Recognition of odorant binding protein 20 by a nanobody

Target, odorant binding protein 20: MFSLLVLGFLCGVSALTEEQQQIMESLHAECISQTGATEDMIVNARNGDFSEDNKLKCYMKCVFEELGVLDDDGKVDIDGILAMLPDEYKDVATTVFNKCGTQAGTDVCDAIFQTHKCYYAANSEHYFLP

Starting nanobody: QVQLQESGGGLVQPGGSLRLSCAASGTSYRLKPMGWYRQAPGKERELVASIFKKGLAIYAESVEGRFTISRDNVKNTLYLQMNSLKPEDTAMYYCRDFNTGSWGQGTQVTVSS

The predicted pose of the binder on its target:
Amino acid sequence: MFSLLVLGFLCGVSALTEEQQQIMESLHAECISQTGATEDMIVNARNGDFSEDNKLKCYMKCVFEELGVLDDDGKVDIDGILAMLPDEYKDVATTVFNKCGTQAGTDVCDAIFQTHKCYYAANSEHYFLP
Amino acid sequence: QVQLQESGGGLVQPGGSLRLSCAASGTSYRLKPMGWYRQAPGKERELVASIFKKGLAIYAESVEGRFTISRDNVKNTLYLQMNSLKPEDTAMYYCRDFNTGSWGQGTQVTVSS
């Protein structure tokens, strides 16, 4: 059972609409199915504990791929991500995305994983993983 | 830039069906996440269905089981099949390209006896 941490959480993270929650839950389920990432890996990653497991790395890539924000070279389409965010977060997100770009990795899954680690390091308060 | 044009709205009786279309034009446009929104009089625009790059479809609870989103990537057309329509579905319906934030002009759906 999840307690009402809403007041503290709302100060650091916007409350999601019901539609946004459904999208996040569906991406979560779909990308677990595609990659085999475990719930523990994903929960830990939300808190900055990034397992070096390829299942988690490819989970992160799966989410970005479903959102259509990876180009043919596997680079993150920053404008595409920003277009999906509420206006109130676009300035903070732009700063993080421009700072991090697309990190280097041994393959696309690893590159996206390293990119997520950069996002968390740049702004842990606003970091999200579905 | 992507240009979006909705069509297929109209007046329909409760329990009836409509199929909305959203034609996307511009450069080679494929495999993008898109959605259908609606706005009833006096209400905020709400997301009713989304389709993502690999075909994952997501629905608002109020339309699940009744509406089906689909896409024809050859024709660059997004569809919304609306079945078992209710008066509560009366709204202006808009398509949106999530990656560009572009909106269409909308098509009216009216469900009334």

The site comprised two helical stretches of the target, E19 to E30 and E65 to L67, with the loop residue G68 and a helix bearing A83 and M84 alongside. The binder's CDR2 supplied most of the initial contacts, placing F52 against target I23, E66 and L67. Numbering is sequential along each chain and follows no antibody scheme.

All structures and changes in binding were computed, and none was confirmed by measurement. Each round was compared with the incumbent, the best design up to that point.

1. Modelling of K54A suggested much poorer binding. In CDR2, K54 had rested against target E65 and E66, with a backbone hydrogen bond to E66, whereas the variant had no reliable bound position. Losing a positive charge beside two glutamates may have mattered in this background. The starting design was kept.

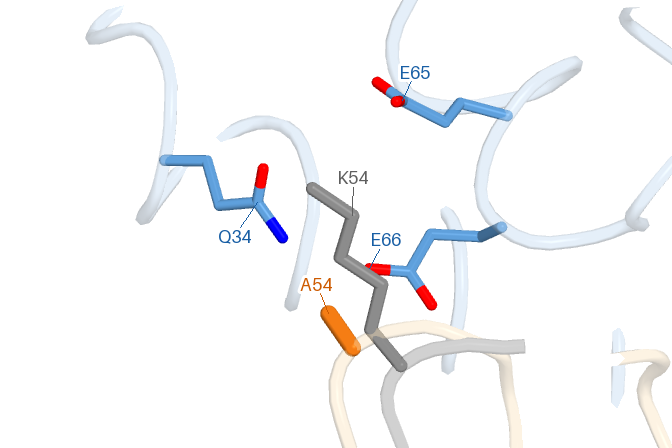
Binder substitution K54A, with the old side chain gray, the new one orange, and target Q34, E65 and E66 blue. Here and below, any dashes link polar atoms that lie close in one sampled model; only those that persist from model to model count as bonds in the text.

2. Within the binder, Y29V decreased the predicted affinity and was discarded. Y29, in CDR1, had made no persistent contact with the target, so the contacts did not explain why the variant could not be placed with confidence.

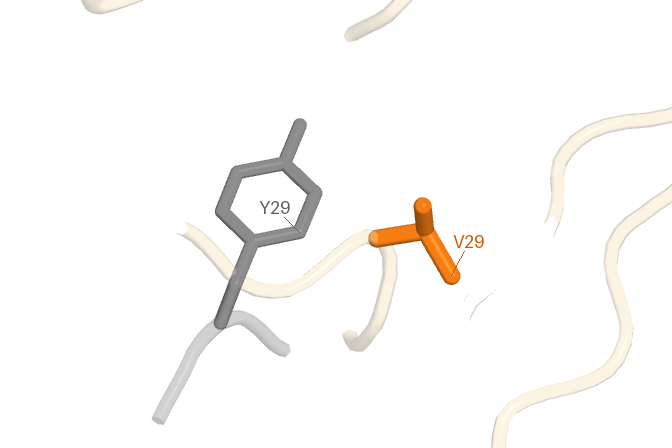
Y29V superimposed on the earlier design's pose, with no target residue near enough to draw.

3. The A57I variant was predicted to bind more strongly than the incumbent, and replaced it. Neither residue at this CDR2 position touched the target consistently. Elsewhere, binder L47 gained contact with target I23 and binder K53 lost contact with target E65, suggesting an indirect effect on how the nanobody sat.

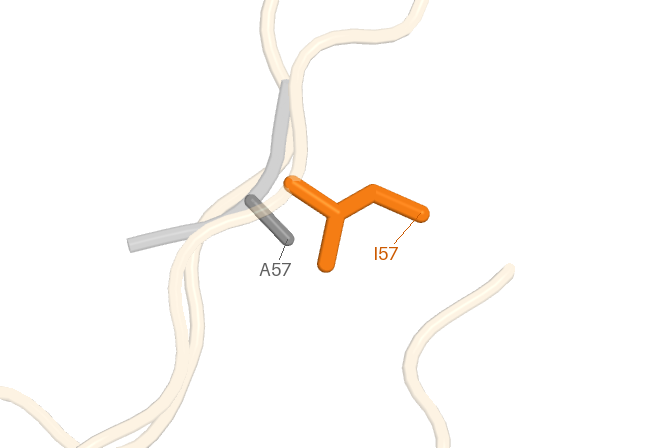
A57I, with no target residue near enough to draw.

4. According to the structural model, K53L/K54Y/G55Q/F98M greatly decreased binding and left no dependable complex. Both CDR2 lysines had hydrogen-bonded through their backbones to target E66, and K54 had formed a salt bridge with target E65. Binder G55 and the CDR3 residue F98 had only grazed the target. Lost charge or added bulk may have disturbed CDR2, but no single substitution could be blamed, and the set was dropped.

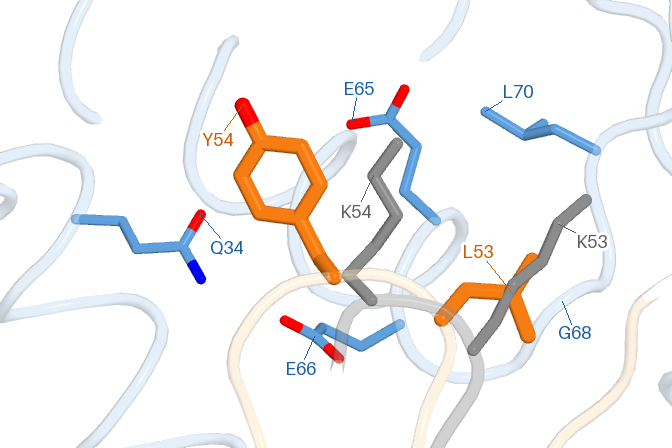
K53L and K54Y with target Q34, E65, E66, G68 and L70.

5. G101D was a predicted gain for binding and was carried forward. This CDR3 position only brushed target A83 before and after. Binder F98, however, settled against target M84, while binder L47 lost target I23. The aspartate may have favored a loop shape that brought the aromatic ring to the methionine.

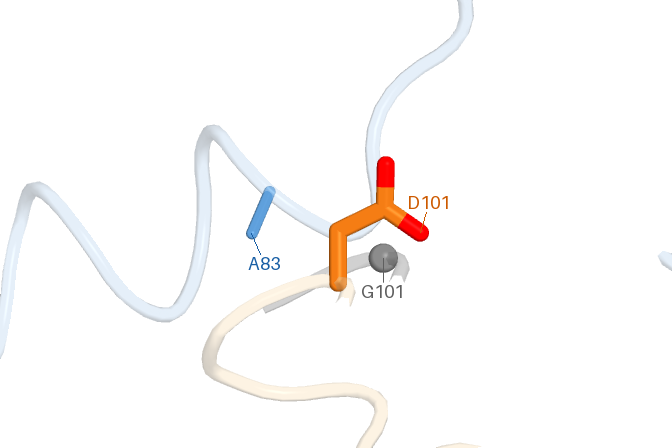
G101D with target A83.

6. Modelling of P33V suggested much better binding, and the variant became the incumbent. In CDR1, proline had lain against target L67 and G68, whereas valine met L67 and M84, a nonpolar pair plausibly well suited to its branched side chain. Binder R30 also gained a salt bridge with target D72, and binder K32 and F52 reached target G68 and L27, respectively.

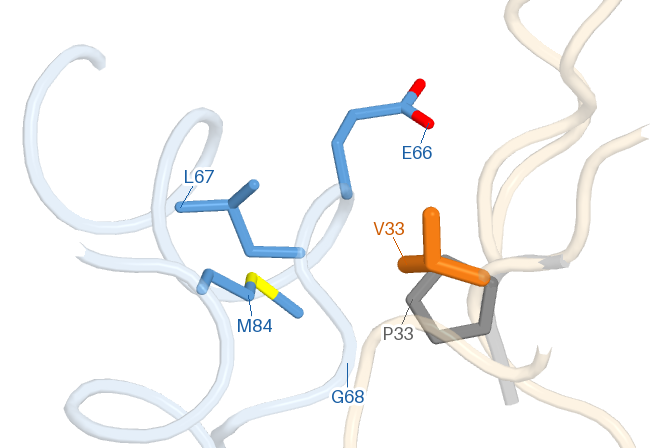
P33V with target E66, L67, G68 and M84.

7. Within the binder, Y29V/K32H/K53A/K54A increased the predicted affinity, and all were retained. Position 29 still made no steady contact, and H32 gave up the lysine's contact with target G68. Both alanines kept their backbone hydrogen bonds to target E66, and binder G55 and L56 added their own. This closer engagement may have outweighed the losses, which included binder R30's salt bridge and binder V33's contact with target M84. Y29V and K54A had each been unfavorable alone, so their effects apparently depended on the surrounding sequence or were offset by their partners.

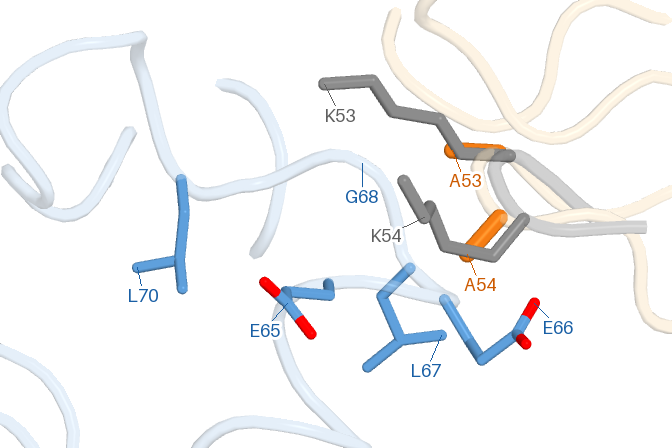
K53A and K54A with target E65, E66, L67, G68 and L70.

8. The F52E variant was a far weaker binder than the incumbent in the model, and was rejected. The CDR2 phenylalanine had spanned target I23, L27, E66 and L67, but glutamate touched only E66, which lost its hydrogen bonds from binder A54 and G55. A carboxylate was probably ill suited to a nonpolar patch bordered by another acid.

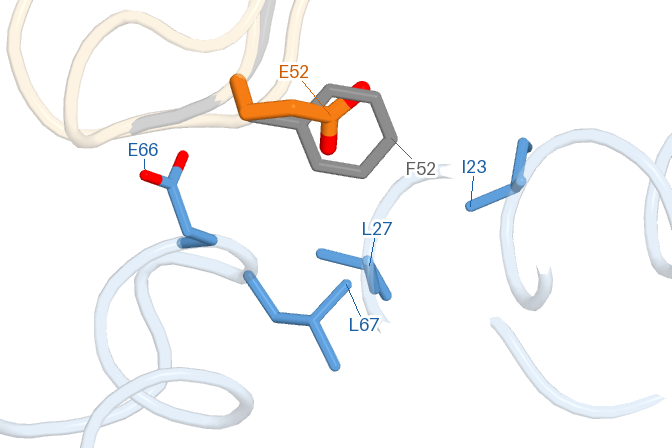
F52E with target I23, L27, E66 and L67.

9. According to the structural model, F52I sharply decreased binding, so F52 stayed. Isoleucine reached target L27 and E66 but missed I23 and L67, and the bonds from binder A54 and G55 again disappeared. Hydrophobicity alone seemed insufficient without the breadth of the ring.

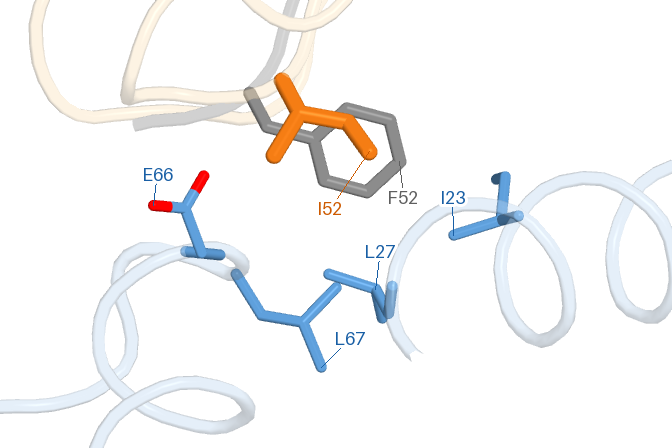
F52I with target I23, L27, E66 and L67.

10. G55R/I58V/F98L/D101G was a large predicted loss for binding and was not adopted. Binder I58 had lain along target Q22, I23 and S26, but the shorter valine only skimmed Q22 and S26. Position 98 exchanged target M84 for E19, and D101G reversed an earlier gain. A new salt bridge from binder R55 to target E66 did not rescue the combination, whose individual effects remained unresolved.

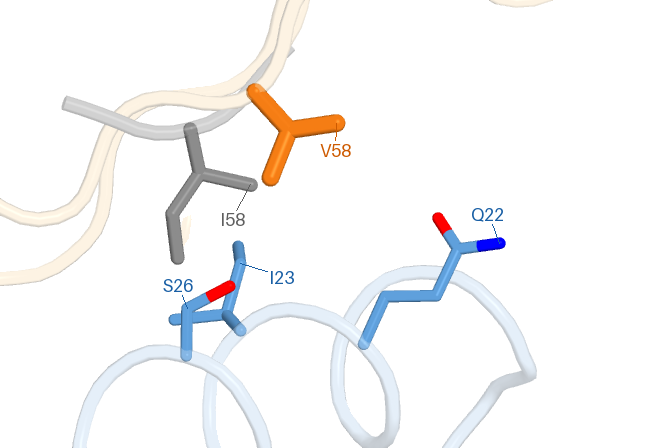
I58V with target Q22, I23 and S26.

11. Modelling of L31M/L56Y/F98R/T100D suggested much poorer binding, with no trustworthy bound arrangement, and the incumbent stood. Binder L56 had covered target S26, L27 and E30, and binder F98 had met target M84, while L31 and T100 were marginal contacts. A bulkier residue at 56 or a charge at 98 could have spoiled the packing, though neither was tested alone.

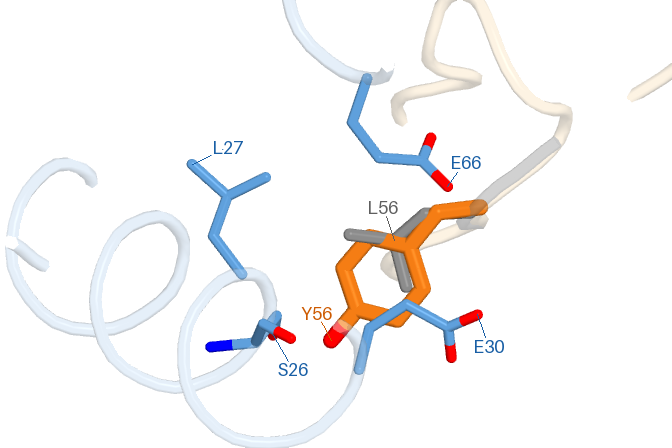
L56Y superimposed on the earlier design's pose, with target S26, L27, E30 and E66.

12. Within the binder, G55D scarcely altered the predicted affinity, and glycine was kept. Its backbone hydrogen bond to target E66 gave way to a glancing contact, suggesting that this particular bond was dispensable.

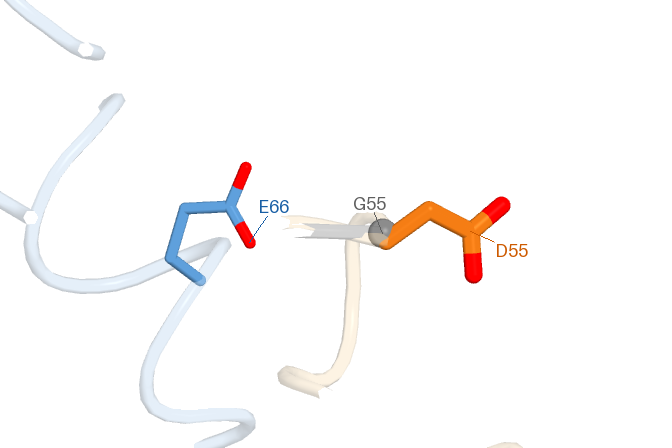
G55D with target E66.

13. The N99L variant, set against the incumbent, was predicted to be a weaker binder and was dropped. In CDR3, asparagine had hydrogen-bonded to the backbone of target L67 and G68 while touching M84. Leucine lay against target G68 and M84 but could not supply those bonds, which probably accounted for the loss.

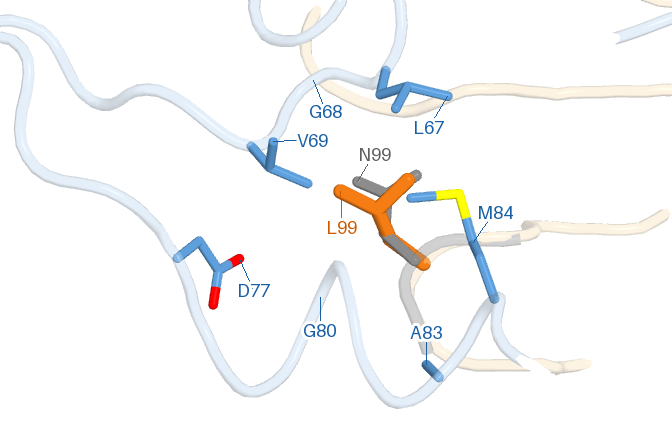
N99L with target L67, G68, M84 and their neighbors.

14. According to the structural model, L56M left binding essentially unaffected, and leucine remained. Methionine preserved the contacts with target S26, L27 and E30 and the backbone bond to E66. Its additional packing against target E66 brought no evident benefit.

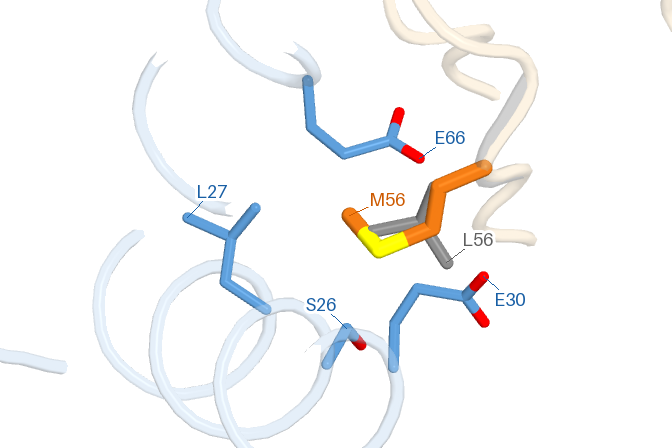
L56M with target S26, L27, E30 and E66.

15. T100S was predicted to be roughly neutral for binding and was not retained. Both residues at this CDR3 position merely brushed target A83, so the threonine methyl group appeared to contribute little.

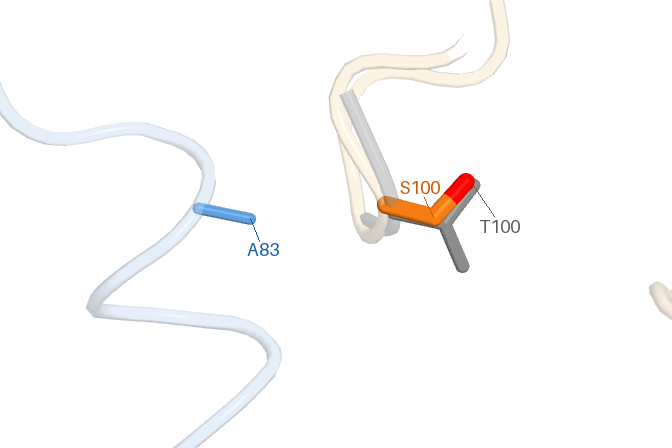
T100S with target A83.

16. Modelling of V33R suggested far poorer binding, and valine was kept. Arginine abandoned target L67 and only grazed G68 and G80, while binder A54 lost its hydrogen bond to target E66. The long, charged side chain presumably could not occupy the nonpolar space that had accepted proline and valine.

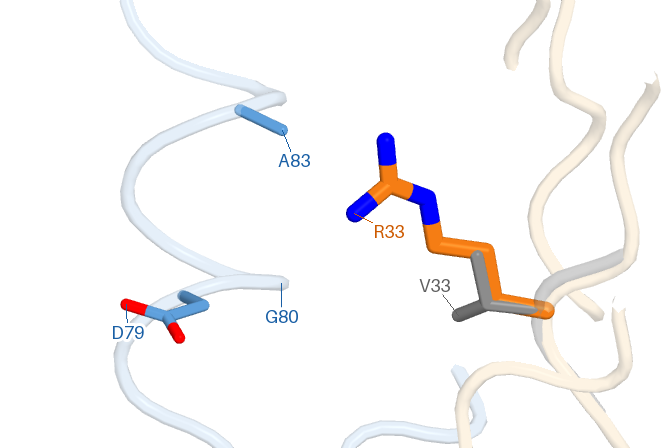
V33R with target D79, G80 and A83, the old binder superimposed on the new pose.

17. Within the binder, T100K left the predicted affinity about the same and was not adopted. Lysine, like threonine and serine, made only slight contact with target A83, as would be expected of a tolerant position at the rim.

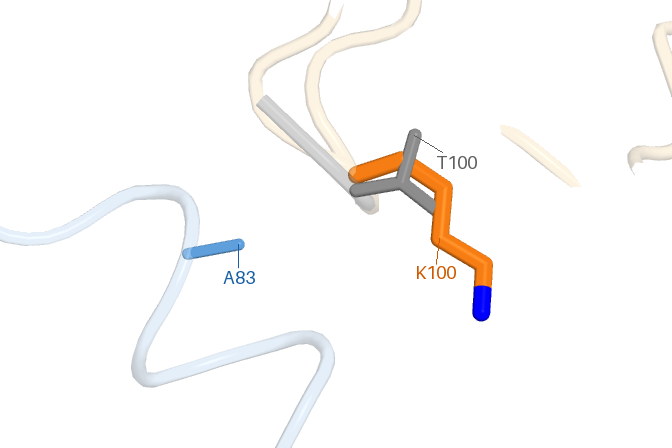
T100K with target A83.

The best design overall arose in round 7. It carried Y29V/K32H/P33V/K53A/K54A/A57I/G101D and was predicted to bind far better than the starting nanobody, through a confidently modelled interface.

Final nanobody: QVQLQESGGGLVQPGGSLRLSCAASGTSVRLHVMGWYRQAPGKERELVASIFAAGLIIYAESVEGRFTISRDNVKNTLYLQMNSLKPEDTAMYYCRDFNTDSWGQGTQVTVSS

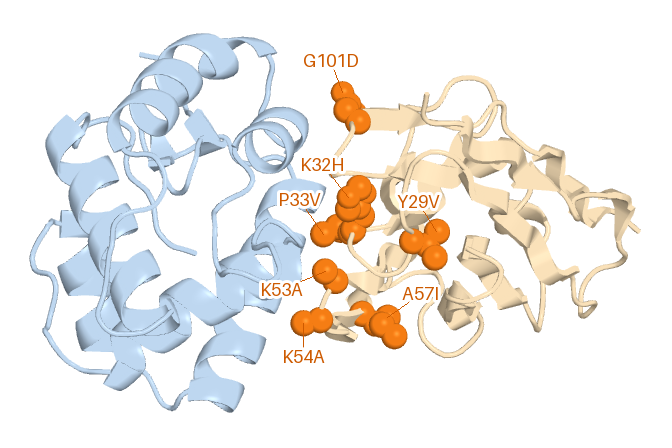
The final complex, with the target pale blue, the binder pale orange, and side chains that differ from the start as orange spheres.

The predictions favored a binder that covered the target's nonpolar I23, L27, L67 and M84. This called for an aromatic ring at binder position 52, a compact nonpolar residue such as valine at 33, and leucine or methionine at 56. Binder I58 and F98 extended the packing, although neither was varied alone, and I57 and D101 appeared to help indirectly.

Around this core, the favored polar contacts ran from the backbone of binder residues 53 to 56 to target E66, with alanine sufficing at 53 and 54 in the final background, and from binder N99 to the backbone of target L67 and G68. Binder Y37 and R96 also engaged target E19, by a hydrogen bond and a salt bridge, but went untested. Position 100 tolerated variation. The models disfavored glutamate or a smaller aliphatic residue at 52, arginine at 33, and loss of the hydrogen-bonding amide at 99.